# Substitutions in a nanobody against a DUF1508 domain-containing protein

The site posed a problem of mixed chemistry: exposed strands and loops placed aromatic and aliphatic side chains among acids, bases and amides. A binder had to cover the nonpolar patches without leaving the polar groups buried and unpaired. The target was a DUF1508 domain-containing protein from Gammaproteobacteria, possibly one domain of it, and the binder was a nanobody (VHH).

Target sequence: MSRFELNKSDDGKFNFSLKGDNGETLLVNSKPYFSKGSAMSDISSIRNNCEYEDRYERKEANGKYFFNLQAANHAVLGVSEEYPNEQMLEDAIALAKSQGTTGDIQASA

Starting nanobody: QVQLQESGGGLVQAGGSLRLSCAASGSLSGHFWMGWYRQAPGKQREFVAISGDTETIYAGSVKGRFTISRDNAKNTVYLQMNSLEPEDTAVYYCNVWLRGRDYWGQGTQVTVSA

The predicted pose of the binder on its target:
Amino acid sequence: MSRFELNKSDDGKFNFSLKGDNGETLLVNSKPYFSKGSAMSDISSIRNNCEYEDRYERKEANGKYFFNLQAANHAVLGVSEEYPNEQMLEDAIALAKSQGTTGDIQASA
Amino acid sequence: QVQLQESGGGLVQAGGSLRLSCAASGSLSGHFWMGWYRQAPGKQREFVAISGDTETIYAGSVKGRFTISRDNAKNTVYLQMNSLEPEDTAVYYCNVWLRGRDYWGQGTQVTVSA
């Protein structure tokens, strides 16, 4: 089952990841969070935006591929891991579109 | 892999201004956030401000008084601190946040006298 995992670091910051059905990391937070509420708000925004192709910004840096997931106003909501080729990038986008609407949020802190 | 060099700290009277700067070098690619934290005597290090490519975030206690800016061509972040108060006295640390990892400078002392 796909899910969001929300964790609090020892330094008090909050981090999230979207885990796919097979446990793969599809998205992580694109900025540091200083409250649980702000992280949860952006998780909700991801759930509302991840289905739409125009919310994905494809990026390439240093021979690696990744994507940003954006809200309609272009605010970056999450970022992918880095992939070695474009095919793996496109596969990850397809999974984020289909699995990022999950209502399952596991908070460990 | 990321080196940070702060400058601009010092002693200033309440109501005064200071500008901090920090240059980053090393292995920086993709989206990263640059900013400032501070640590007052006897307290935990606390967030002050950070800047991404198009977005800035401020701690509530400094909003309206401090302005963060970046020169992306030089990988340099600035903190303009106006209307300084004695409560702003702290070591100010430059920070880079990149894909969940924090990189820290050595810190620069800011002292605001009454």
């Amino acid at each position: 089952m796909s899910r969001f995992e929300l964790n609090k670091s020892d330094d008090g910051k909050f981090n999230f990841s979207l885990k796919g059905d097979n446990g793969e990391t599809l998205l992580v937070n694109s900025k540091p969070y200083f409250s649980k509420g702000s992280a949860m708000s952006d998780i909700s925004s991801i759930r509302n935006n991840c289905e739409y192709e125009d919310r994905y910004e494809r990026k390439e840096a240093n021979g690696k591929y990744f994507f940003n997931l954006q809200a309609a106003n272009h605010a970056v909501l999450g970022v992918s891991e880095e992939y070695p080729n474009e095919q793996m990038l496109e596969d990850a986008i397809a999974l984020a579109k289909s699995q990022g609407t999950t209502g399952d949020i596991q908070a460990s802190a | 892999q990321v080196q940070l060099q702060e400058s601009g700290g010092g002693l200033v009277q309440a109501g005064g201004s200071l500008r901090l700067s920090c240059a980053a070098s090393g292995s920086l690619s993709g989206h990263f956030w640059m900013g400032w934290y501070r640590q007052a005597p006897g307290k935990q290090r606390e967030f002050v401000a950070i800047s991404g490519d198009t977005e800035t975030i401020y701690a509530g206690s400094v909003k309206g008084r401090f302005t963060i800016s970046r020169d992306n061509a030089k990988n340099t972040v600035y903190l303009q601190m106006n209307s300084l108060e004695p409560e702003d006295t702290a070591v100010y640390y430059c920070n880079v946040w990149l894909r969940g990892r924090d990189y820290w400078g050595q810190g620069t002392q800011v002292t605001v006298s009454a």

All structures and binding changes here were computed from modelled interfaces, and none was measured. Residues are numbered sequentially along each chain, without an antibody numbering scheme. Each mutant carried one substitution in the nanobody and was compared with the working design, the best-ranked sequence up to that point.

## 1. Trp33Glu

Trp33Glu, in CDR1, was predicted to weaken binding greatly. The tryptophan had rested against target Lys31 and Pro32, whereas the mutant could not be placed with confidence. Although glutamate can pair with lysine, it probably could not replace a broad ring against proline and the lysine's hydrocarbon stem. Trp33 stayed.

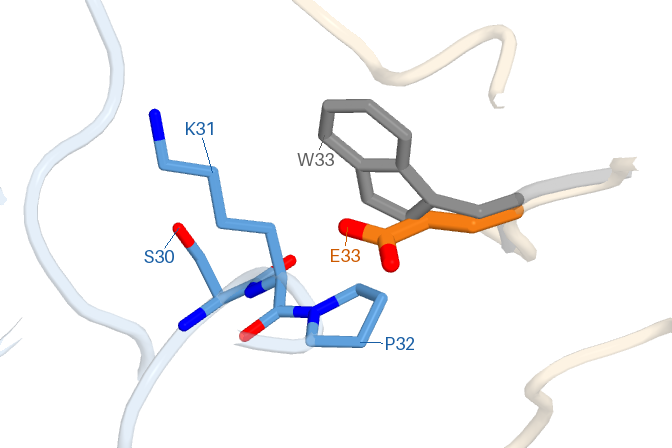
Trp33Glu laid onto the earlier pose near target Ser30, Lys31 and Pro32, with the old side chain gray, the new one orange and target residues blue. In every panel, a dashed line is a polar contact in that particular model; a bond that most other predictions lack is treated as absent in the text.

## 2. Trp97Leu

The predicted effect of Trp97Leu, in CDR3, was positive. Leucine kept the contacts with target Lys31 and Pro32 and gave up Ser30. Binder Gly100 gained a backbone-to-backbone hydrogen bond with target Asn29, while binder Arg99 and Trp104 reached target Val79 and Asp11, respectively.

The costs were the salt bridge from binder Glu55 to target Lys31 and the hydrogen bond from Arg99 to the backbone of target Ser80. The smaller side chain may have let CDR3 settle more closely. This mutant became the working design.

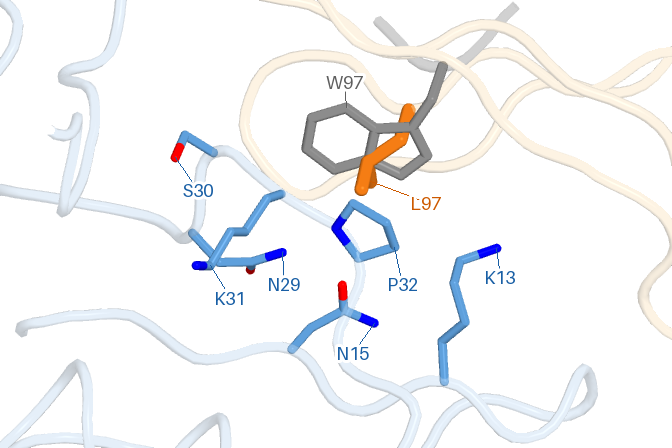
Trp97Leu beside target Asn29, Ser30, Lys31 and Pro32.

## 3. Asn95His

Asn95His, at the base of CDR3, ranked worse. Both residues only grazed target Lys13, but the mutant lost the backbone bond between binder Gly100 and target Asn29. The ring may have disturbed the loop indirectly, and Asn95 was retained.

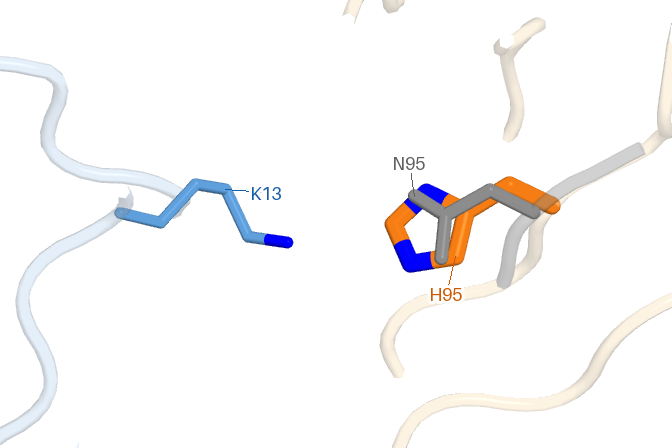
Asn95His near target Lys13.

## 4. Leu97Tyr

With Leu97Tyr, the nanobody was predicted to bind far worse. Tyrosine covered target Ser30 as well as Lys31 and Pro32 and hydrogen-bonded to Asn29, and the binder's Glu55 salt bridge returned. However, binder Gly100 lost its backbone bond, and binder Ile57 and Trp104 left target Phe34 and Asp11, respectively. The ring apparently made its own contacts at the expense of the wider fit, so leucine remained.

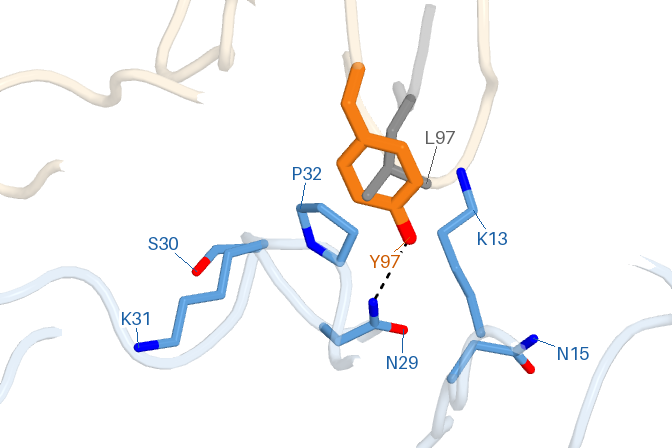
Leu97Tyr with target Asn29, Ser30, Lys31 and Pro32.

## 5. Arg99Tyr

Arg99Tyr, in CDR3, was far inferior by the score and was discarded. Arginine had lain against target Val79 and Glu82, forming a salt bridge with the latter. The mutant gave no reliable binding geometry, plausibly because a neutral ring could not supply that charge pairing.

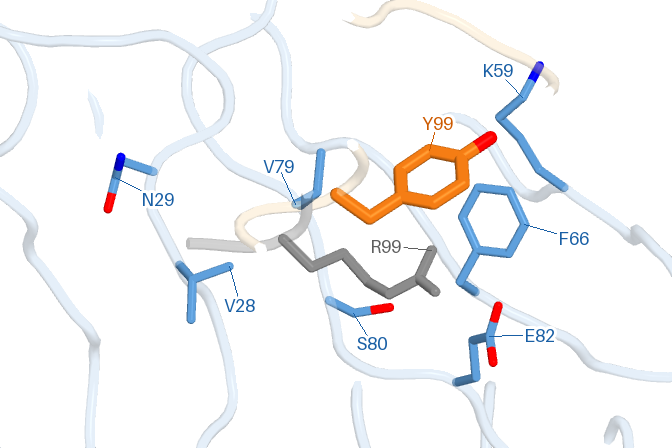
Arg99Tyr near target Phe66, Val79, Ser80 and Glu82.

## 6. Ser29Gly

Ser29Gly, in CDR1, was predicted to weaken binding. Serine had touched target Phe66 and hydrogen-bonded to Glu82, while glycine merely brushed target Ala61 and Asn62. Removing the hydroxyl probably cost the loop a tether. The serine was kept.

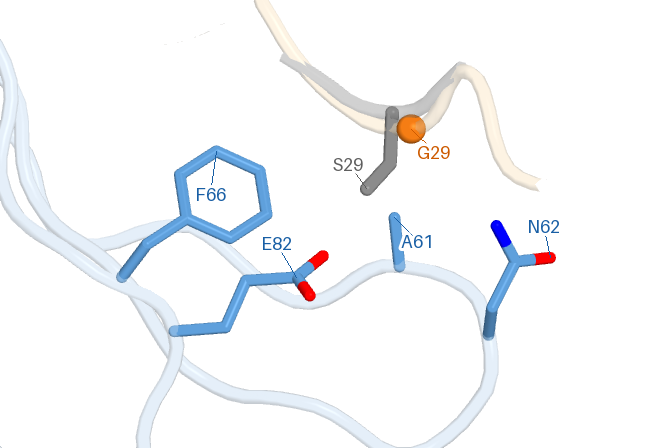
Ser29Gly among target Ala61, Asn62, Phe66 and Glu82.

## 7. Arg99Glu

The predicted effect of Arg99Glu was strongly negative. Arginine's salt bridge to target Glu82 and its contact with Val79 gave way to a complex too uncertain to interpret. Reversing the charge would have put an acid beside target Glu81 and Glu82, where repulsion was likely. The working design was unchanged.

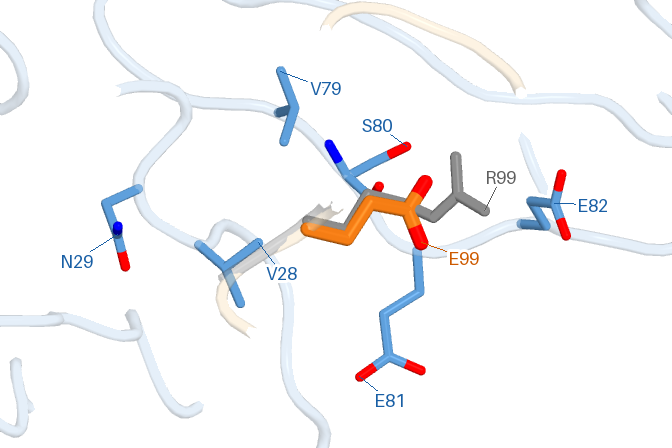
Arg99Glu laid onto the earlier pose beside target Val79, Glu81 and Glu82.

## 8. Gly100Tyr

Gly100Tyr, in CDR3, ranked far worse and was dropped. Tyrosine reached target Val28, but the backbone bond that glycine had made with target Asn29 disappeared, as did the contact between binder Trp104 and target Asp11. The ring was probably too large for such a close approach of the two backbones.

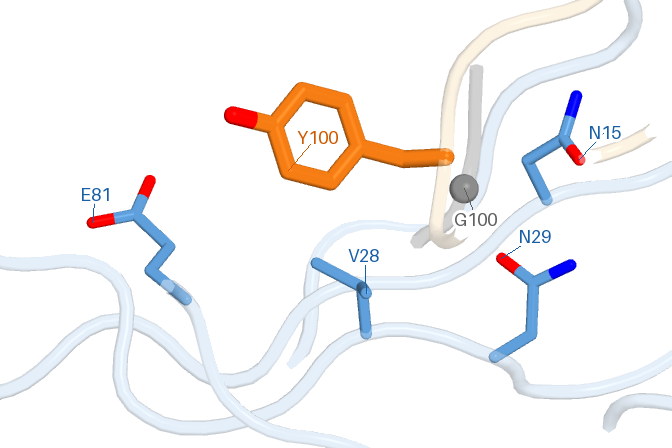
Gly100Tyr beside target Asn15, Val28 and Asn29.

## 9. His31Ile

His31Ile, in CDR1, was predicted to strengthen binding greatly. Histidine had leaned on target Ser30, whereas isoleucine met target Val76. Pairing two aliphatic side chains likely buried nonpolar surface more effectively than the polar imidazole could. Ile31 joined Leu97 in the working design.

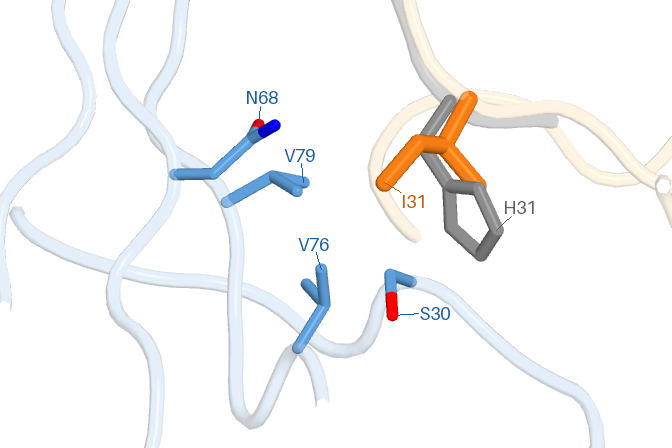
His31Ile near target Ser30, Asn68, Val76 and Val79.

## 10. Leu97Trp

Leu97Trp, a return to the starting residue, was predicted to bind far worse. Tryptophan added target Asn29 and Ser30 to leucine's contacts with Lys31 and Pro32. Binder Ile50 reached target Phe34, and binder Arg99 traded its contact with target Glu81 for a hydrogen bond to the Ser80 backbone.

As with tyrosine, the Gly100 backbone bond and the Trp104 contact were lost, again suggesting that a large ring unseated CDR3. Leu97 stayed.

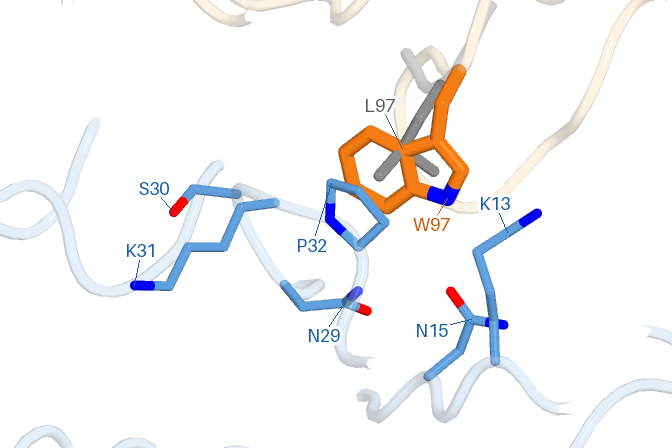
Leu97Trp against target Asn29, Ser30, Lys31 and Pro32.

## 11. Ser29Lys

Ser29Lys was inferior by the score and was set aside. Serine's hydrogen bond to target Glu82 was lost, and lysine lay along target Ala61 and Asn62 without forming a salt bridge. Together with the glycine result, this suggested that a short hydrogen-bond donor suited the position.

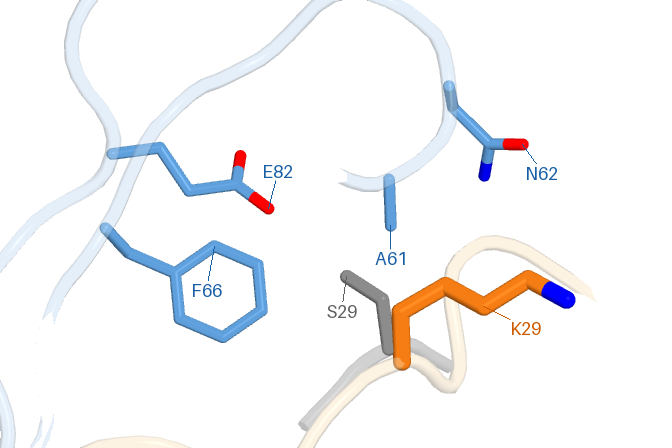
Ser29Lys with target Ala61, Asn62, Phe66 and Glu82.

## 12. Leu97Asn

For Leu97Asn, the predicted effect was large and negative. Asparagine left target Lys31 and Pro32 and only skimmed Lys13. Binder Ile50 gained contact with target Phe34, but the Gly100 backbone bond and the Trp104 contact again vanished. Since asparagine is close to leucine in size, nonpolar character seemed to matter too. Leucine was retained.

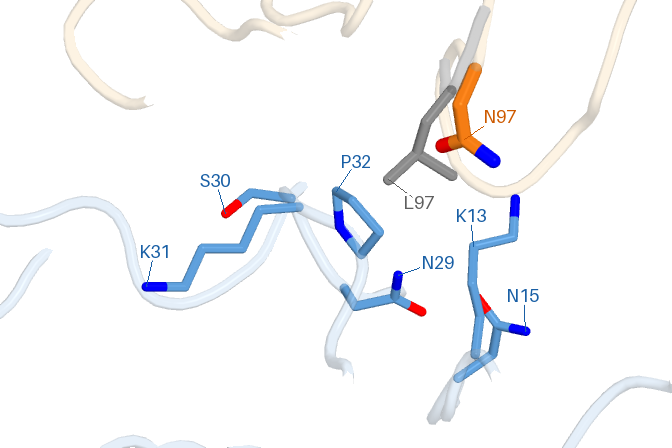
Leu97Asn near target Lys13, Lys31 and Pro32.

## 13. Leu97Glu

Leu97Glu ranked far worse and was not kept. Leucine had fitted against target Lys31 and Pro32, but no dependable pose emerged with glutamate. The cost of stripping water from a carboxylate presumably outweighed any attraction to the nearby lysine.

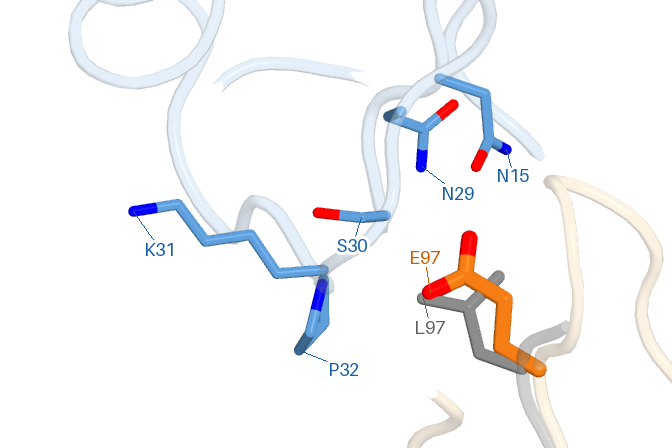
Leu97Glu laid onto the earlier pose by target Ser30, Lys31 and Pro32.

## 14. Gly100Glu

Gly100Glu was predicted to weaken binding sharply. Glutamate preserved the backbone bond to target Asn29 and added contacts with Asn15 and Val28. Binder Tyr37 gained a hydrogen bond to target Asp11, while binder Arg99 lost touch with target Glu81. These contacts did not explain so large a decline, though a partly buried, unpaired charge might. The substitution was dropped.

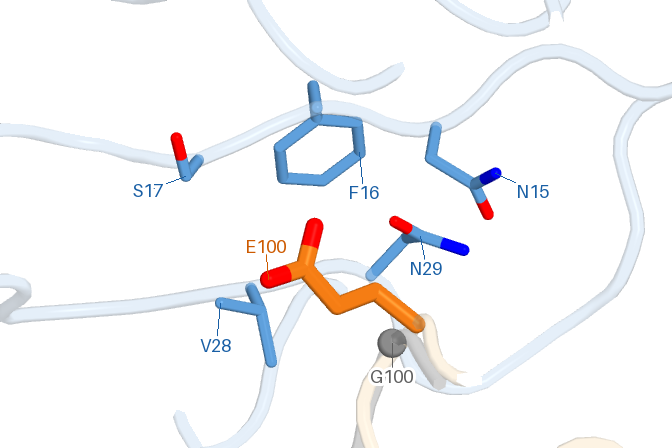
Gly100Glu beside target Asn15, Val28 and Asn29.

## 15. Ile31Val

Although it removed only one carbon, Ile31Val was far inferior by the score. Isoleucine had sat against target Val76, while valine came just within reach of Ser30, Asn68 and Val76. Binder Ser29 lost its hydrogen bond to target Glu82, binder Trp33 lost its bond to the target Ser30 backbone, and binder Arg99 left target Glu81. Isoleucine's extra length may have seated all of CDR1, and it was kept.

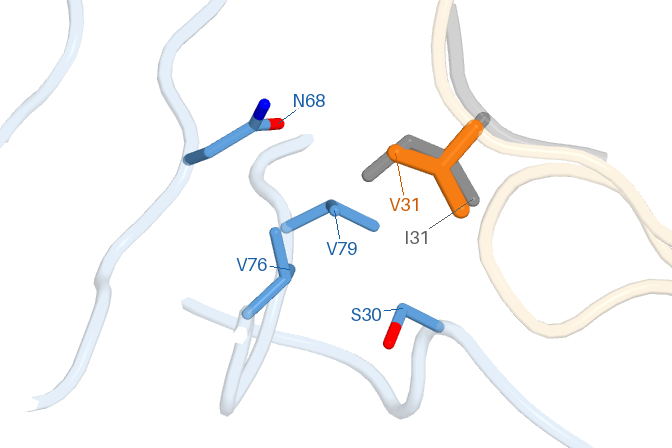
Ile31Val near target Ser30, Asn68 and Val76.

## 16. Arg99Gly

The Arg99Gly mutant was predicted to bind far worse. It removed the side chain that had lain against target Glu81 and Glu82 and formed a salt bridge with Glu82, and its placement was unreliable. Glycine brought neither bulk nor opposing charge, which suggested that arginine itself was contributing. Arg99 remained.

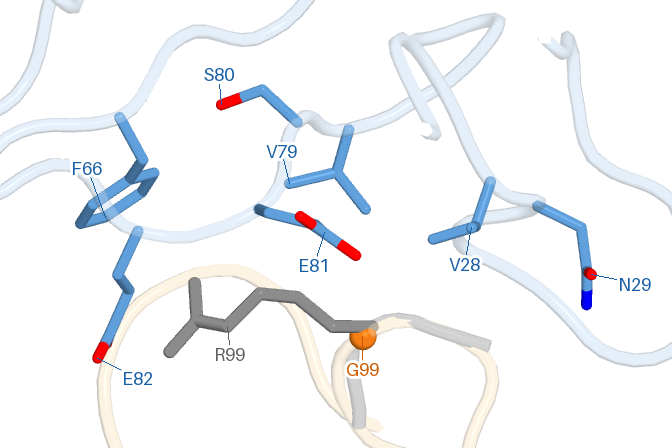
Arg99Gly beside target Val79, Glu81 and Glu82.

## 17. Leu97Ser

Leu97Ser had a strongly negative predicted effect and was discarded. The nanobody adopted a different pose, in which serine touched target Gly37 and Ser38 and hydrogen-bonded to the Ser38 backbone. A small polar residue apparently could not hold leucine's place against target Lys31 and Pro32.

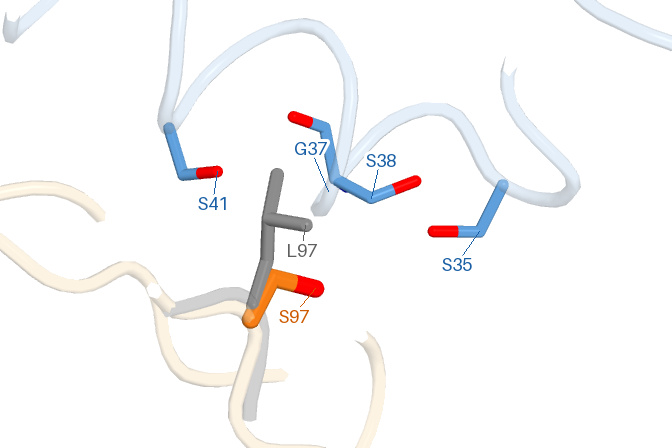
Leu97Ser near target Gly37 and Ser38, with the old binder laid onto the new pose.

## 18. Asp102Gln

Asp102Gln, in CDR3, ranked about the same. Aspartate had formed a salt bridge with target Lys13 while sitting near the like charge of target Asp11. Glutamine lay against Lys13 and hydrogen-bonded to it and to target Ser9 and Asp11. Binder Tyr37 and Asn95 also gained hydrogen bonds to target Asp11 and Lys13, respectively. These gains and the relief of repulsion may simply have offset the lost salt bridge, and Asp102 stayed.

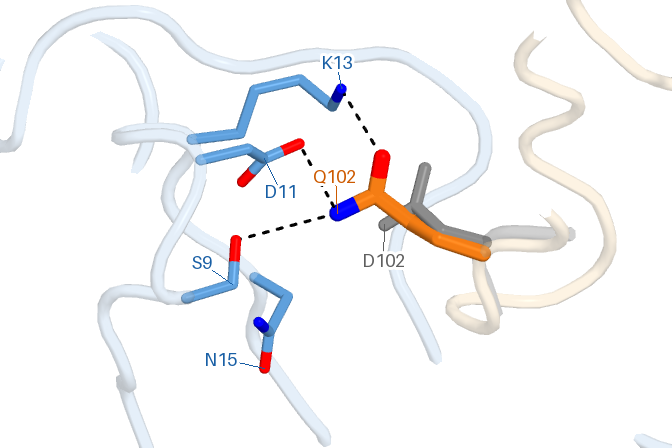
Asp102Gln among target Ser9, Asp11 and Lys13.

## 19. Gly100Ala

Gly100Ala was predicted to strengthen binding. Alanine kept the backbone bond to target Asn29 and added contacts with Asn15 and Val28, while binder Ile31 picked up target Ser30. A methyl group seemed to fill the space without tyrosine's bulk or glutamate's charge. The substitution entered the working design.

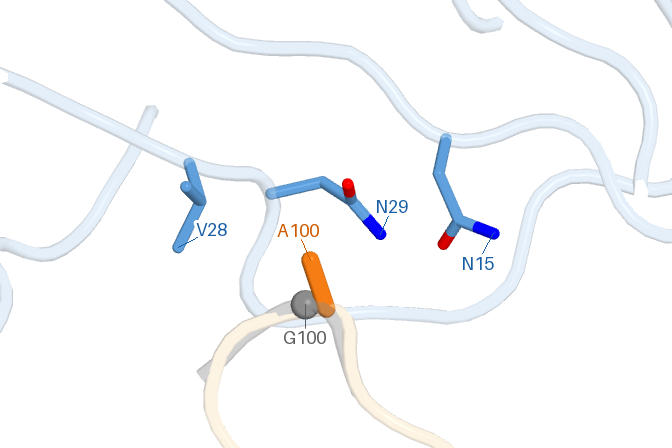
Gly100Ala against target Asn15, Val28 and Asn29.

## What this target wants from a binder

The best design combined His31Ile, Trp97Leu and Gly100Ala. It ranked far better than the starting nanobody, and its interface was predicted with confidence.

Final nanobody: QVQLQESGGGLVQAGGSLRLSCAASGSLSGIFWMGWYRQAPGKQREFVAISGDTETIYAGSVKGRFTISRDNAKNTVYLQMNSLEPEDTAVYYCNVLLRARDYWGQGTQVTVSA

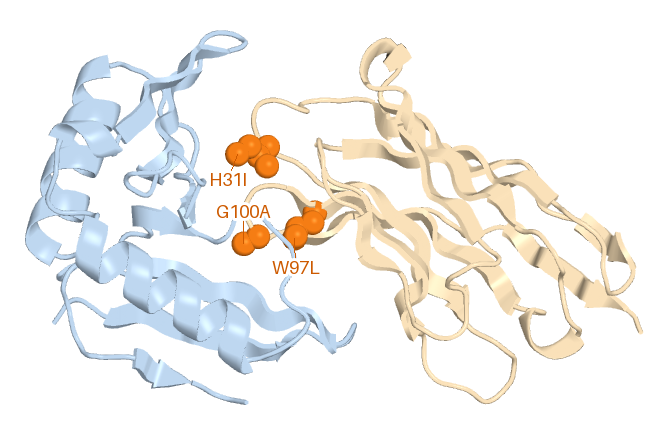
The final complex, with the target pale blue, the binder pale orange and the side chains that differ from the start as orange spheres.

The predictions favored closely sized nonpolar side chains at the center: binder Trp33 and Leu97 against target Lys31 and Pro32, Ile31 reaching target Val76, and Ala100 against target Asn15 and Val28. Every replacement for Leu97 broke the backbone bond between binder position 100 and target Asn29, changed the pose or left it uncertain. Binder Phe47, Ile50 and Ile57 covered target Phe34, although none was varied.

At the edges, the predictions favored a long cation, binder Arg99, and a short hydroxyl, binder Ser29, both paired with target Glu82. Binder Arg101, which was not varied, formed a salt bridge with target Glu81. Binder position 102 accepted either an acid or an amide near target Asp11 and Lys13, alongside framework Tyr37 and Trp104.

The changes to avoid, by these predictions, were glutamate at binder positions 33, 97, 99 or 100, aromatic or polar residues at 97, a large ring at 100, histidine at 95, shortening Ile31, and giving up Ser29 or Arg99. Extra contacts helped little when they came with a poorer fit of the surrounding loop.